Side-chain preferences of a nanobody directed at a DUF1905 domain

The surface that this nanobody covers on its target, a bacterial DUF1905 domain-containing protein, centres on an exposed β-strand. An acidic loop leads into the strand, with a lysine-bearing loop and a short helix to one side and a hydrophobic patch involving the N-terminal segment to the other. All structures and binding outcomes described here come from computational prediction, and none has been measured.

Target sequence: MNPNYSLARFTAILQKSTEKRGWTYVIWPESASFFGTRARVKVRASAEGEVFEGSFMPLGDGNHKLPLKGNFLELIEKEVGDQVSISILERLDTGPTCDIS

Starting nanobody sequence: DVQLVESGGGLVQAGGSLGLSCAASGTIFSIYNMGWYRQAPGKQREMVATSNSRGKTYYADSAKGRFTISRDNAKNTVYLQMNSLKPEDTAVYYCNYIIYSEEGDASKYWGQGTQVTVSS

Modelled complex:
């Protein structure tokens, strides 16, 4: 394997929404600059060595949040307030296929 | 595409040991969660052991203390060392890699399997 198998790496603190039963997530301040968009971005990523597919959801200010939920948090043994290491492996919404619309 | 090829299966007497290997073709082995599952005749495929890219391991209760998963990222290979084998361990053993959803649901991708037969 080429040693540059990830597109980007960052660490972030796991946070929870102030809404009742809100989701847990991390924020990546460089996300809009890195992806070149403020829209939702689907990715394959690794959190604490666990490969998952998820979506960066726009926040409206140039940042995105990346939800990490439920049983996945148990799998990586993390809770709100913990630092989580994230590697971005592949962007899934930029495939070579023609527009279907 | 990652292609998985299991080897090392065979016939062994109860109480014996056997080492399985799973070679992954491709350039991204080190980032995936790898695992060993098995399927006995008439049963569903079940987890035996898994190893994530940072080396954290998980074992089924039936495997704890007898089986050891390990990986060699330089060789793109994951291993299952099986000791104190019992006839109940007879199965086709499959190597896999796993991709999770953000909710923790696993999608599993498999090799062709290798037969392990433990005679009494």
């Amino acid at each position: 394997m080429n040693p540059n198998y990830s597109l980007a790496r960052f660490t972030a603190i796991l946070q929870k929404s102030t809404e009742k039963r809100g989701w847990t997530y991390v924020i990546w301040p460089e996300s809009a600059s890195f992806f070149g968009t403020r829209a939702r971005v689907k990715v394959r990523a690794s959190a604490e060595g666990e490969v998952f597919e998820g979506s960066f959801m726009p926040l409206g200010d140039g940042n995105h949040k990346l939800p990490l939920k439920g049983n996945f948090l148990e799998l990586i043994e993390k809770e709100v307030g913990d630092q989580v290491s994230i590697s971005i492996l592949e962007r899934l919404d930029t495939g070579p296929t023609c527009d279907i619309s | 595409d990652v292609q998985l090829v299991e080897s090392g299966g065979g016939l062994v007497q109860a109480g014996g040991s056997l080492g399985l290997s799973c070679a992954a073709s491709g350039t991204i082995f080190s980032i995936y969660n790898m695992g060993w599952y098995r399927q006995a005749p008439g049963k569903q495929r079940e987890m035996v052991a898994t190893s994530n890219s940072r080396g954290k391991t998980y074992y089924a209760d039936s495997a704890k203390g007898r089986f050891t998963i390990s990986r060699d990222n330089a060789k793109n290979t994951v291993y299952l060392q099986m000791n104190s084998l019992k006839p109940e361990d007879t199965a086709v053993y499959y190597c896999n890699y796993i991709i999770y959803s953000e909710e923790g649901d696993a999608s599993k991708y498999w090799g062709q399997g290798t037969q392990v037969t433990v005679s009494s």

Residues are numbered sequentially along each chain, without an antibody numbering scheme. At the outset, the binder's CDR3 pairs with the central strand through backbone hydrogen bonds to target Val51 and Glu53. CDR1 rests on target Tyr5, Val51 and Leu89, while CDR2 meets the loop from Glu48 to Glu50. Every mutation is in the binder, and each variant is built on and compared with the current lead, initially the starting sequence.

The first variant combines Ser30→Leu, Arg54→Leu and Glu102→Ala, and the predicted outcome is a gain in binding. In CDR1, Leu30 packs against target Tyr5, which the serine only grazed. In CDR2, Leu54 keeps the arginine's contacts with target Glu48 and Gly49. In CDR3, Ala102 retains backbone hydrogen bonds to target Glu53 and Lys69, although binder positions 102 and 103 both lose their salt bridges to that lysine. Added hydrophobic contact may outweigh these losses, but the three effects cannot be separated. All three mutations enter the current lead.

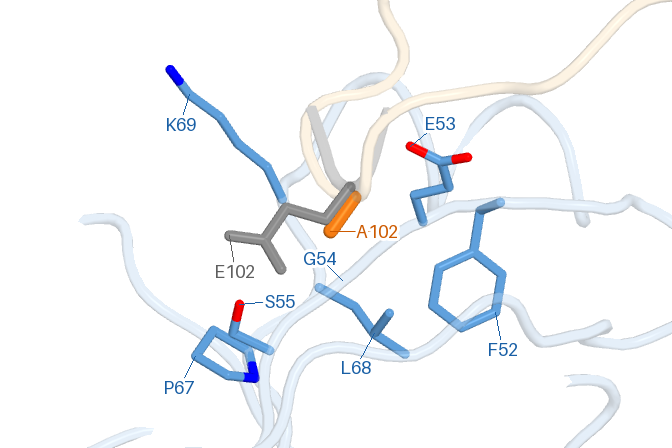
Glu102→Ala near target Glu53, Ser55 and Lys69, with the old side chain in gray, the new one in orange and target residues in blue. The close-ups each come from a single predicted structure, whose polar contacts are dashed; the description keeps to bonds found in a majority of the models.

With Ser53→Gln, Tyr58→Phe and Ser101→Asn, the nanobody is expected to bind less strongly. In CDR2, the serine's hydrogen bond to the backbone of target Gly49 gives way to a bond between the two backbones, and Gln53 also reaches target Met1 and Ser46. Phe58 loses a faint contact with target Leu75, Asn101 remains peripheral, and binder Ile99 comes away from target Val51. The glutamine may displace neighbouring loops, though it is not tested alone.

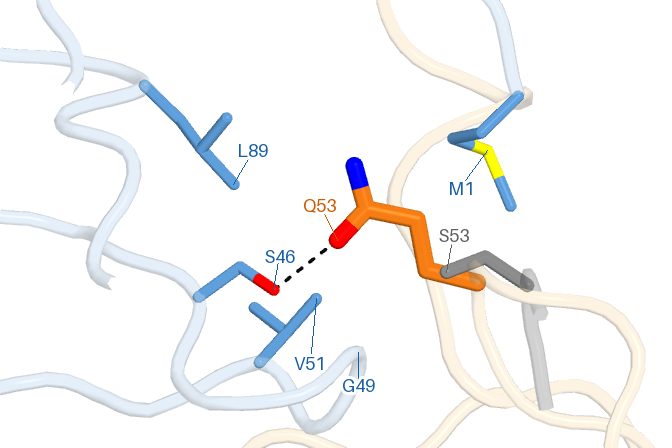
Ser53→Gln with target Met1, Ser46 and Gly49.

For the CDR1 mutations Thr27→Leu, Leu30→Ala and Tyr32→Arg, the computed verdict is an impaired binder. Neither Leu27 nor Ala30 holds on to target Tyr5. Arg32 only skims target Val51, against which the tyrosine packed, and binder Ile31 loses that valine too. Together the changes seem to strip away much of the loop's hydrophobic footing.

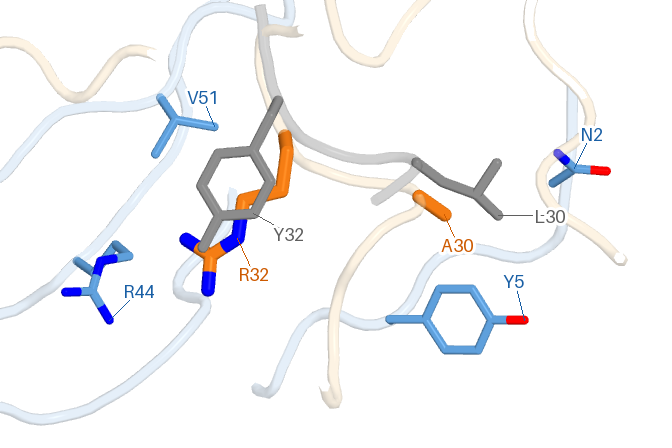
Leu30→Ala and Tyr32→Arg with target Tyr5, Arg44 and Val51.

The combination of Leu30→Tyr, Tyr32→Trp and Gly104→Asn is classed by the prediction as affinity-reducing. Tyr30 extends beyond target Tyr5 to Met1 and Asn2, Trp32 stays on target Val51, and Asn104 gains a backbone hydrogen bond to target Lys69. However, binder Asn33 loses its bond to target Glu50, and binder Ile99 leaves target Arg44 and Val51. New contacts at the rim appear to come at the centre's expense.

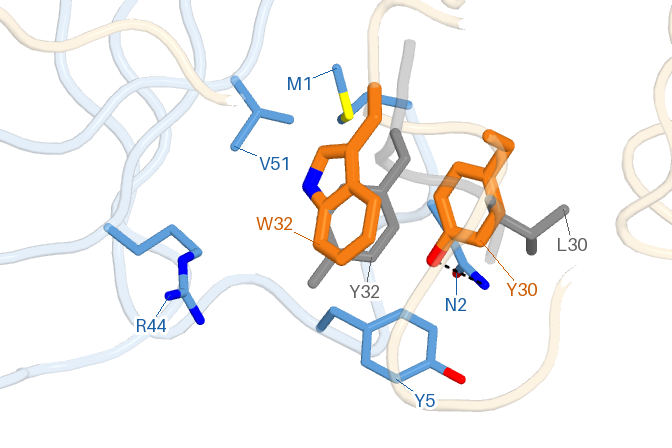
Leu30→Tyr and Tyr32→Trp with target Met1, Asn2, Tyr5 and Val51.

Carrying Asn33→Lys, the nanobody is predicted to improve on the current lead. This CDR1 position faces target Glu50, and the asparagine's neutral hydrogen bond becomes a salt bridge. Binder Tyr100 now packs against the same glutamate. A long, positively charged side chain evidently suits this acidic spot, and Lys33 is carried forward.

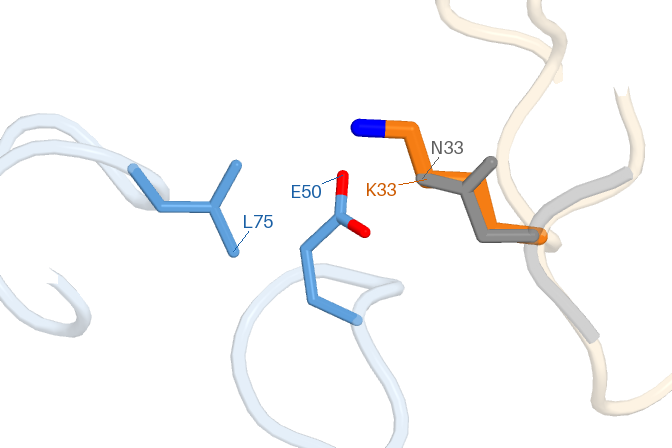
Asn33→Lys with target Glu50 and Leu75.

After Leu30→His, Ser101→Gln and Gly104→Ala, modelled affinity stands below that of the current lead. His30 still lies on target Tyr5, and Ala104 makes no lasting contact. Gln101, unlike the serine, hydrogen-bonds to the backbone of target Glu53 and Lys69, but binder Ala102 loses its own bonds to those two residues. The glutamine may be a poor substitute for that main-chain pairing, although the other mutations could contribute.

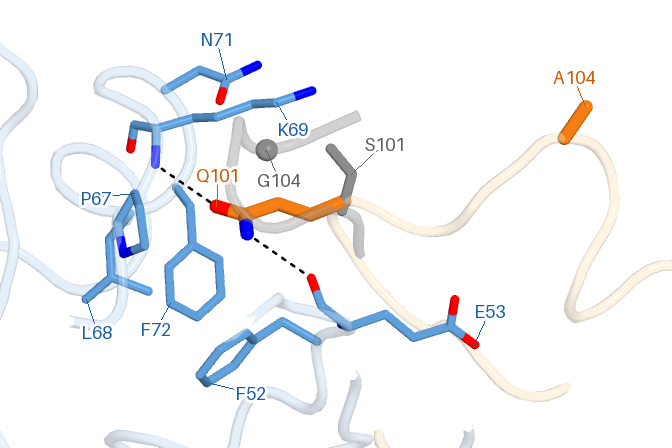
Ser101→Gln and Gly104→Ala with target Glu53, Lys69, Asn71 and Phe72.

For Ser53→Lys, Tyr100→Phe and Ala102→Asp together, the predicted outcome is a large loss. The complex cannot be modelled with confidence, so no new contacts can be described. In the current lead, all three positions hydrogen-bond to the target backbone, at Gly49, Val51, Glu53 and Lys69. Which substitution upsets the arrangement remains unresolved.

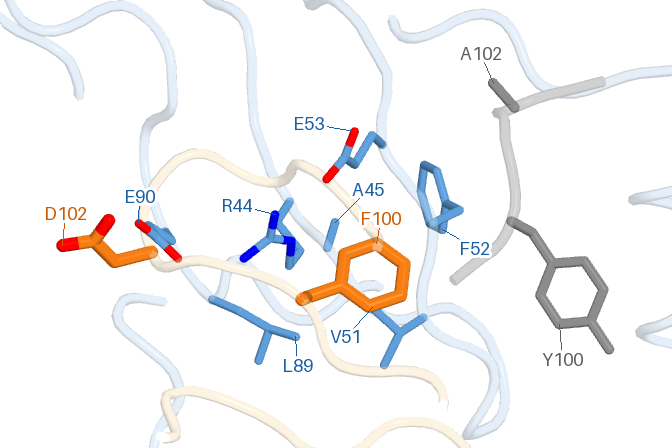
Tyr100→Phe and Ala102→Asp, with the variant laid onto the earlier design's pose, near target Val51, Phe52 and Glu53.

If Tyr100→Ile is made alone, the nanobody is expected to bind far less strongly. Again no reliable pose emerges. The tyrosine packs against target Glu50, Phe52, Phe72 and Leu75 while its backbone pairs with Val51 and Glu53. A shorter, branched side chain probably cannot span this space between strand and helix, despite being hydrophobic.

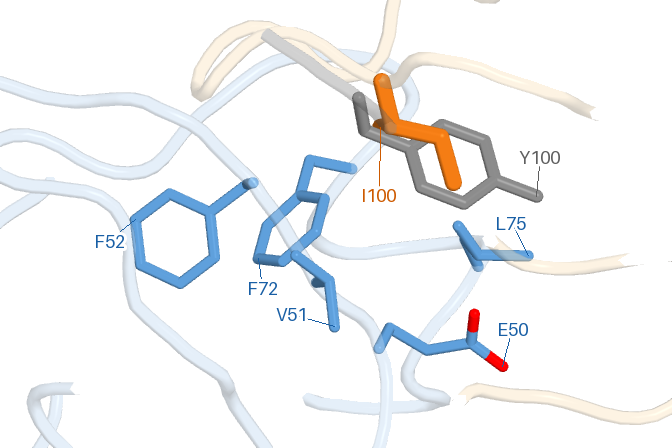
Tyr100→Ile with target Glu50, Phe52, Phe72 and Leu75.

The computed verdict on Ile31→Val is an improved binder. The valine keeps the isoleucine's contacts with target Val51 and Leu89 and, in this model, also touches Tyr5. Removing one carbon may let CDR1 settle more closely on the hydrophobic patch. Val31 joins the current lead.

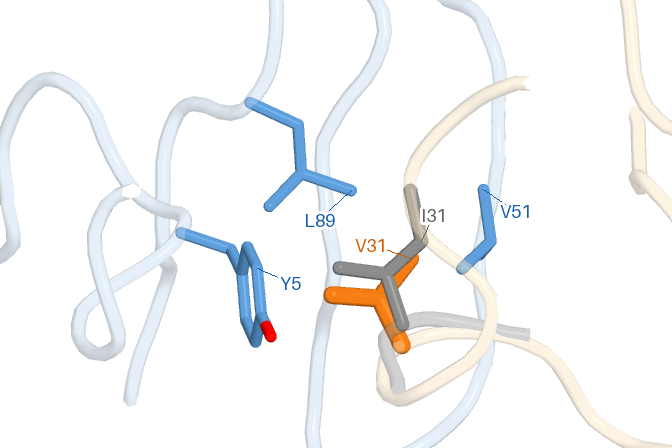
Ile31→Val with target Tyr5, Val51 and Leu89.

Ser101→Arg, Ala102→Gly and Gly104→Tyr together are classed as strongly affinity-reducing in the prediction. Arg101 forms a salt bridge with target Glu53 but approaches the like charge of target Arg44. Gly102 lacks the alanine's backbone bonds, Tyr104 hardly meets the target, and binder Glu103 loses backbone bonds to target Asn71 and Phe72. One ion pair seems insufficient to make up for a loosened CDR3 tip.

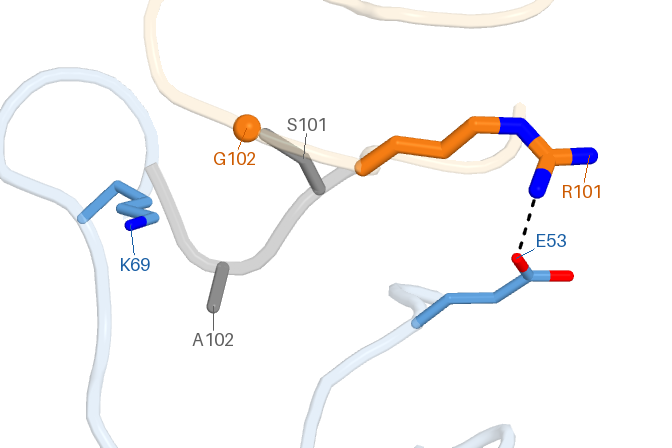
Ala102→Gly and Ser101→Arg, with the old binder laid onto the new pose, near target Glu53 and Lys69.

Carrying Ser101→Thr, the nanobody is essentially unchanged in predicted binding. Like the serine, the threonine only brushes target Phe52, Glu53 and Phe72, so its extra methyl group appears to find little to do. The current lead keeps Ser101.

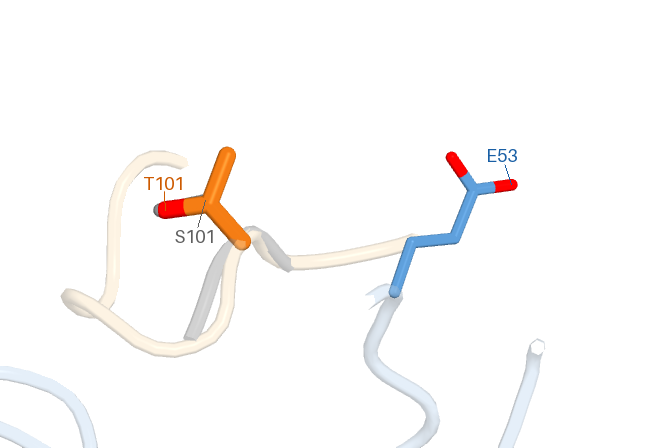
Ser101→Thr beside target Glu53.

After Ser53→Gly, modelled affinity stands above that of the current lead. The serine's side-chain hydrogen bond to the backbone of target Gly49 is replaced by a direct bond between the main chains. Such a bond also appears in some models with larger residues here, so the benefit may lie in glycine's small size and conformational freedom. Gly53 is retained.

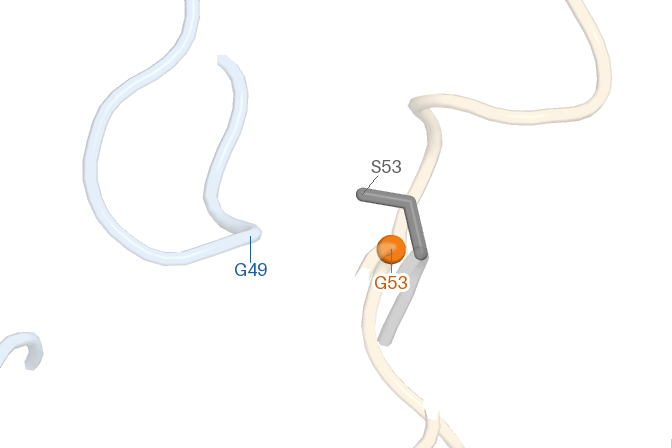
Ser53→Gly beside target Gly49.

For Tyr32→Trp on its own, the predicted outcome is a loss. The tryptophan preserves packing on target Val51 and adds contact with Arg44, so the contacts do not explain the decline. The larger ring may simply fit less comfortably, and Tyr32 stays.

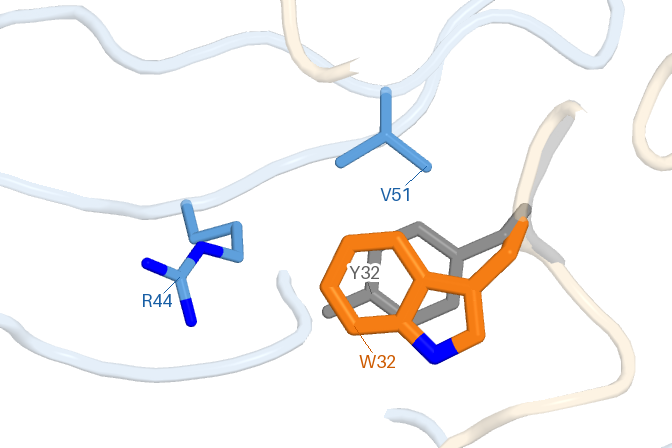
Tyr32→Trp with target Arg44 and Val51.

With Leu30→Met, the nanobody is expected to bind about as strongly as the current lead. Methionine packs on target Tyr5 as leucine does, suggesting that either medium-sized nonpolar side chain can cover the ring. Leu30 remains in place.

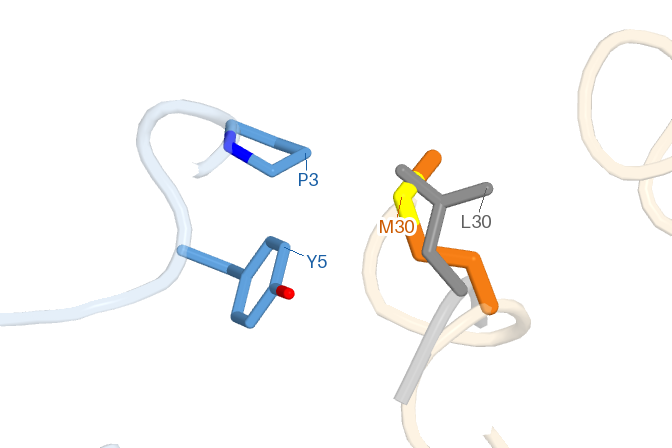
Leu30→Met with target Pro3 and Tyr5.

For Leu30→Ile, Gly53→Ser and Leu54→Arg, the computed verdict is an impaired binder. Ile30 keeps target Tyr5 and adds Asn2, while the other two mutations restore the original CDR2. Ser53 again bonds through its side chain, and Arg54 forms a salt bridge with target Glu48. Yet binder Lys33 and Asn52 lose their packing on target Glu50 and Gly49, respectively. Giving up Gly53 could account for the decline, so the arginine's own effect is uncertain.

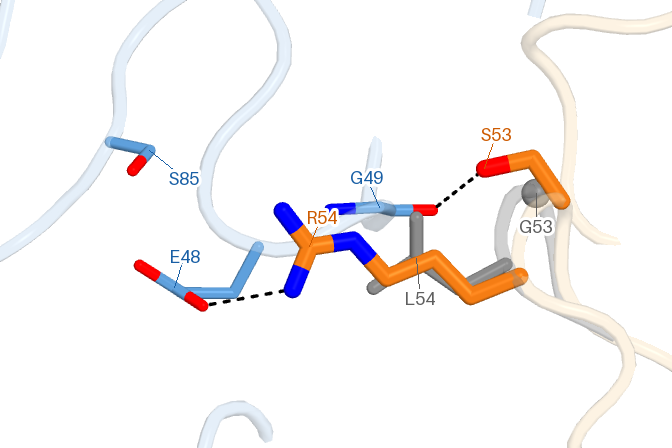
Leu54→Arg and Gly53→Ser with target Glu48 and Gly49.

The prediction classes Tyr32→Glu as strongly affinity-reducing. The glutamate gains a salt bridge with target Arg44, but abandons Val51 and lies near the like charge of Glu53. Binder Leu30, Lys33 and Asn52 also lose their packing, which suggests a shift of the whole binder. As with Arg101, pairing with one of these opposite target charges brings the side chain close to the other.

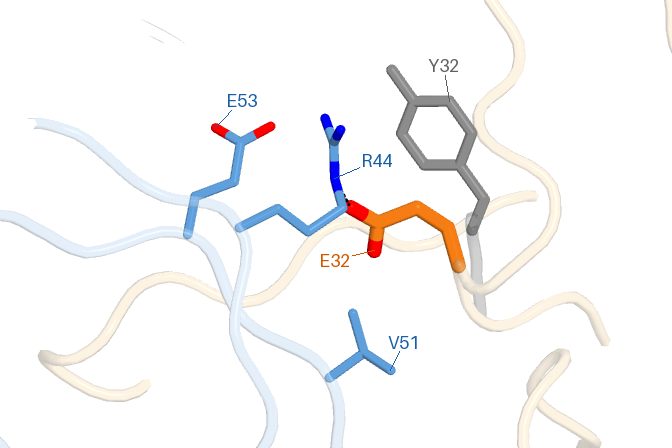
Tyr32→Glu, with the old binder laid onto the new pose, near target Arg44, Val51 and Glu53.

Carrying Gly104→Ser, the nanobody is greatly impaired in predicted binding. No dependable pose is obtained, and the glycine's faint contacts with target Asn71 and Phe72 do not explain why. CDR3 may need a turn that glycine adopts most readily, which would fit the poorer results of the variants containing Asn104, Ala104 or Tyr104.

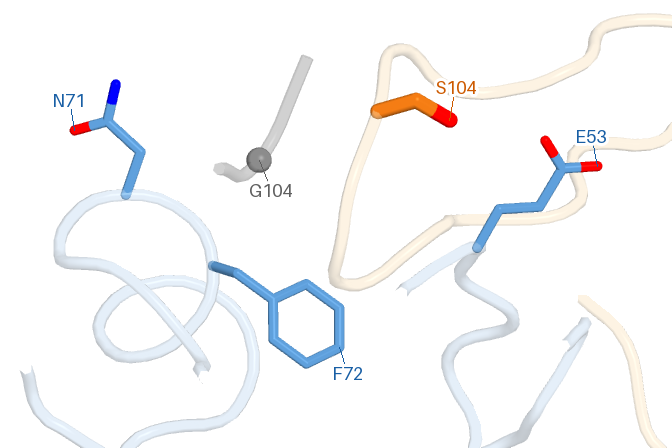
Gly104→Ser, with the variant laid onto the earlier design's pose, near target Glu53, Asn71 and Phe72.

After Asn52→Ala, modelled affinity stands far below that of the current lead. This CDR2 asparagine packs on target Gly49 and hydrogen-bonds to Glu50, whereas alanine does neither. Binder Gly53 also loses its backbone bond, and binder Lys33 and Leu54 lose packing contacts. The amide therefore seems to hold the surrounding residues against the acidic loop.

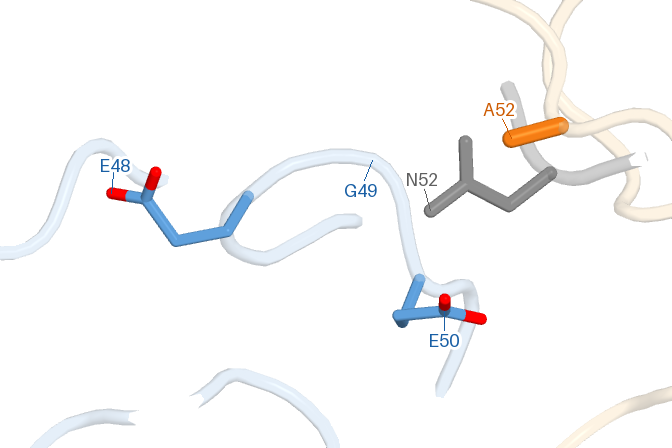
Asn52→Ala with target Glu48, Gly49 and Glu50.

For Gly53→Tyr, the predicted outcome is a large loss. The tyrosine reaches target Met1 and hydrogen-bonds to Ser46, much as Gln53 did, but the backbone bond to Gly49 disappears. Binder Lys33, Asn52 and Leu54 all lose packing against the acidic loop. The ring probably props CDR2 away from the surface, consistent with glycine faring best among the residues tried here.

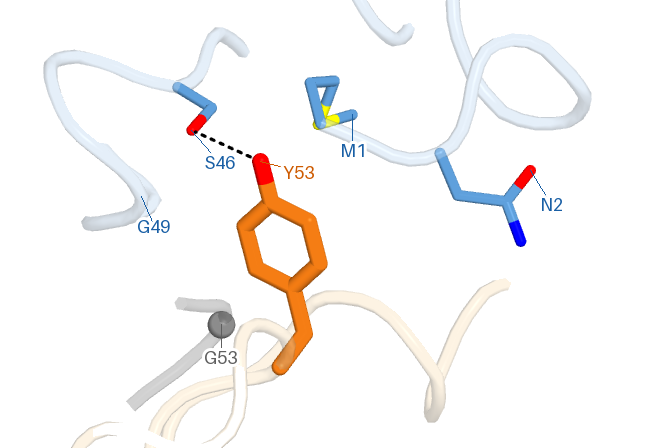
Gly53→Tyr with target Met1, Ser46 and Gly49.

The best design overall is the lead established by Ser53→Gly, which also carries Ser30→Leu, Ile31→Val, Asn33→Lys, Arg54→Leu and Glu102→Ala. Its interface is modelled with confidence, and its predicted binding is far better than that of the starting nanobody.

Final nanobody sequence: DVQLVESGGGLVQAGGSLGLSCAASGTIFLVYKMGWYRQAPGKQREMVATSNGLGKTYYADSAKGRFTISRDNAKNTVYLQMNSLKPEDTAVYYCNYIIYSAEGDASKYWGQGTQVTVSS

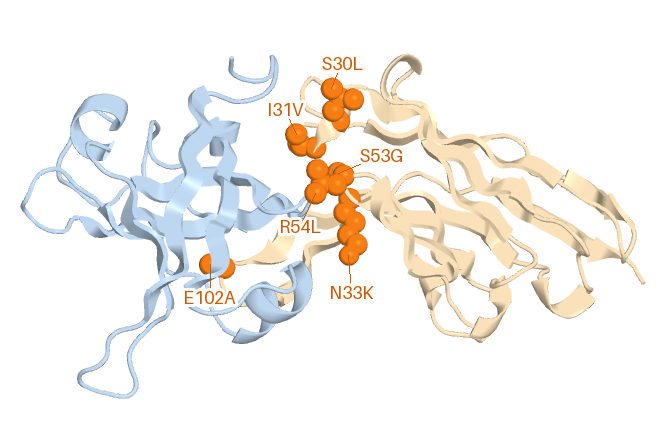
The whole final complex, with the target in pale blue, the binder in pale orange and the side chains that differ from the start as orange spheres.

Along the target's central strand, the predictions favor a CDR3 that preserves backbone pairing through binder positions 100 and 102. Ile99 lies across the strand, and the aromatic Tyr100 bridges target Phe52 and the helix residues Phe72 and Leu75. Serine or threonine serves at position 101, alanine is sufficient at 102, and glycine is preferred at 104. On the patch formed by target Tyr5, Val51 and Leu89, the favored binder residues are leucine or methionine at 30, a compact valine at 31 and tyrosine at 32.

At the acidic loop, the predictions favor a positive charge at binder position 33 and the amide of Asn52, both directed at target Glu50, with glycine at 53 against target Gly49. Leu54 and the salt bridge from binder Lys56 to target Glu77 complete this side, although neither is tested in isolation. The models discourage bulk at positions 32 and 53, replacement of Asn52, Tyr100 or Gly104, and charges placed near both target Arg44 and Glu53. Extra contacts at the rim offer no predicted advantage when they come with the loss of close packing and backbone hydrogen bonds at the centre.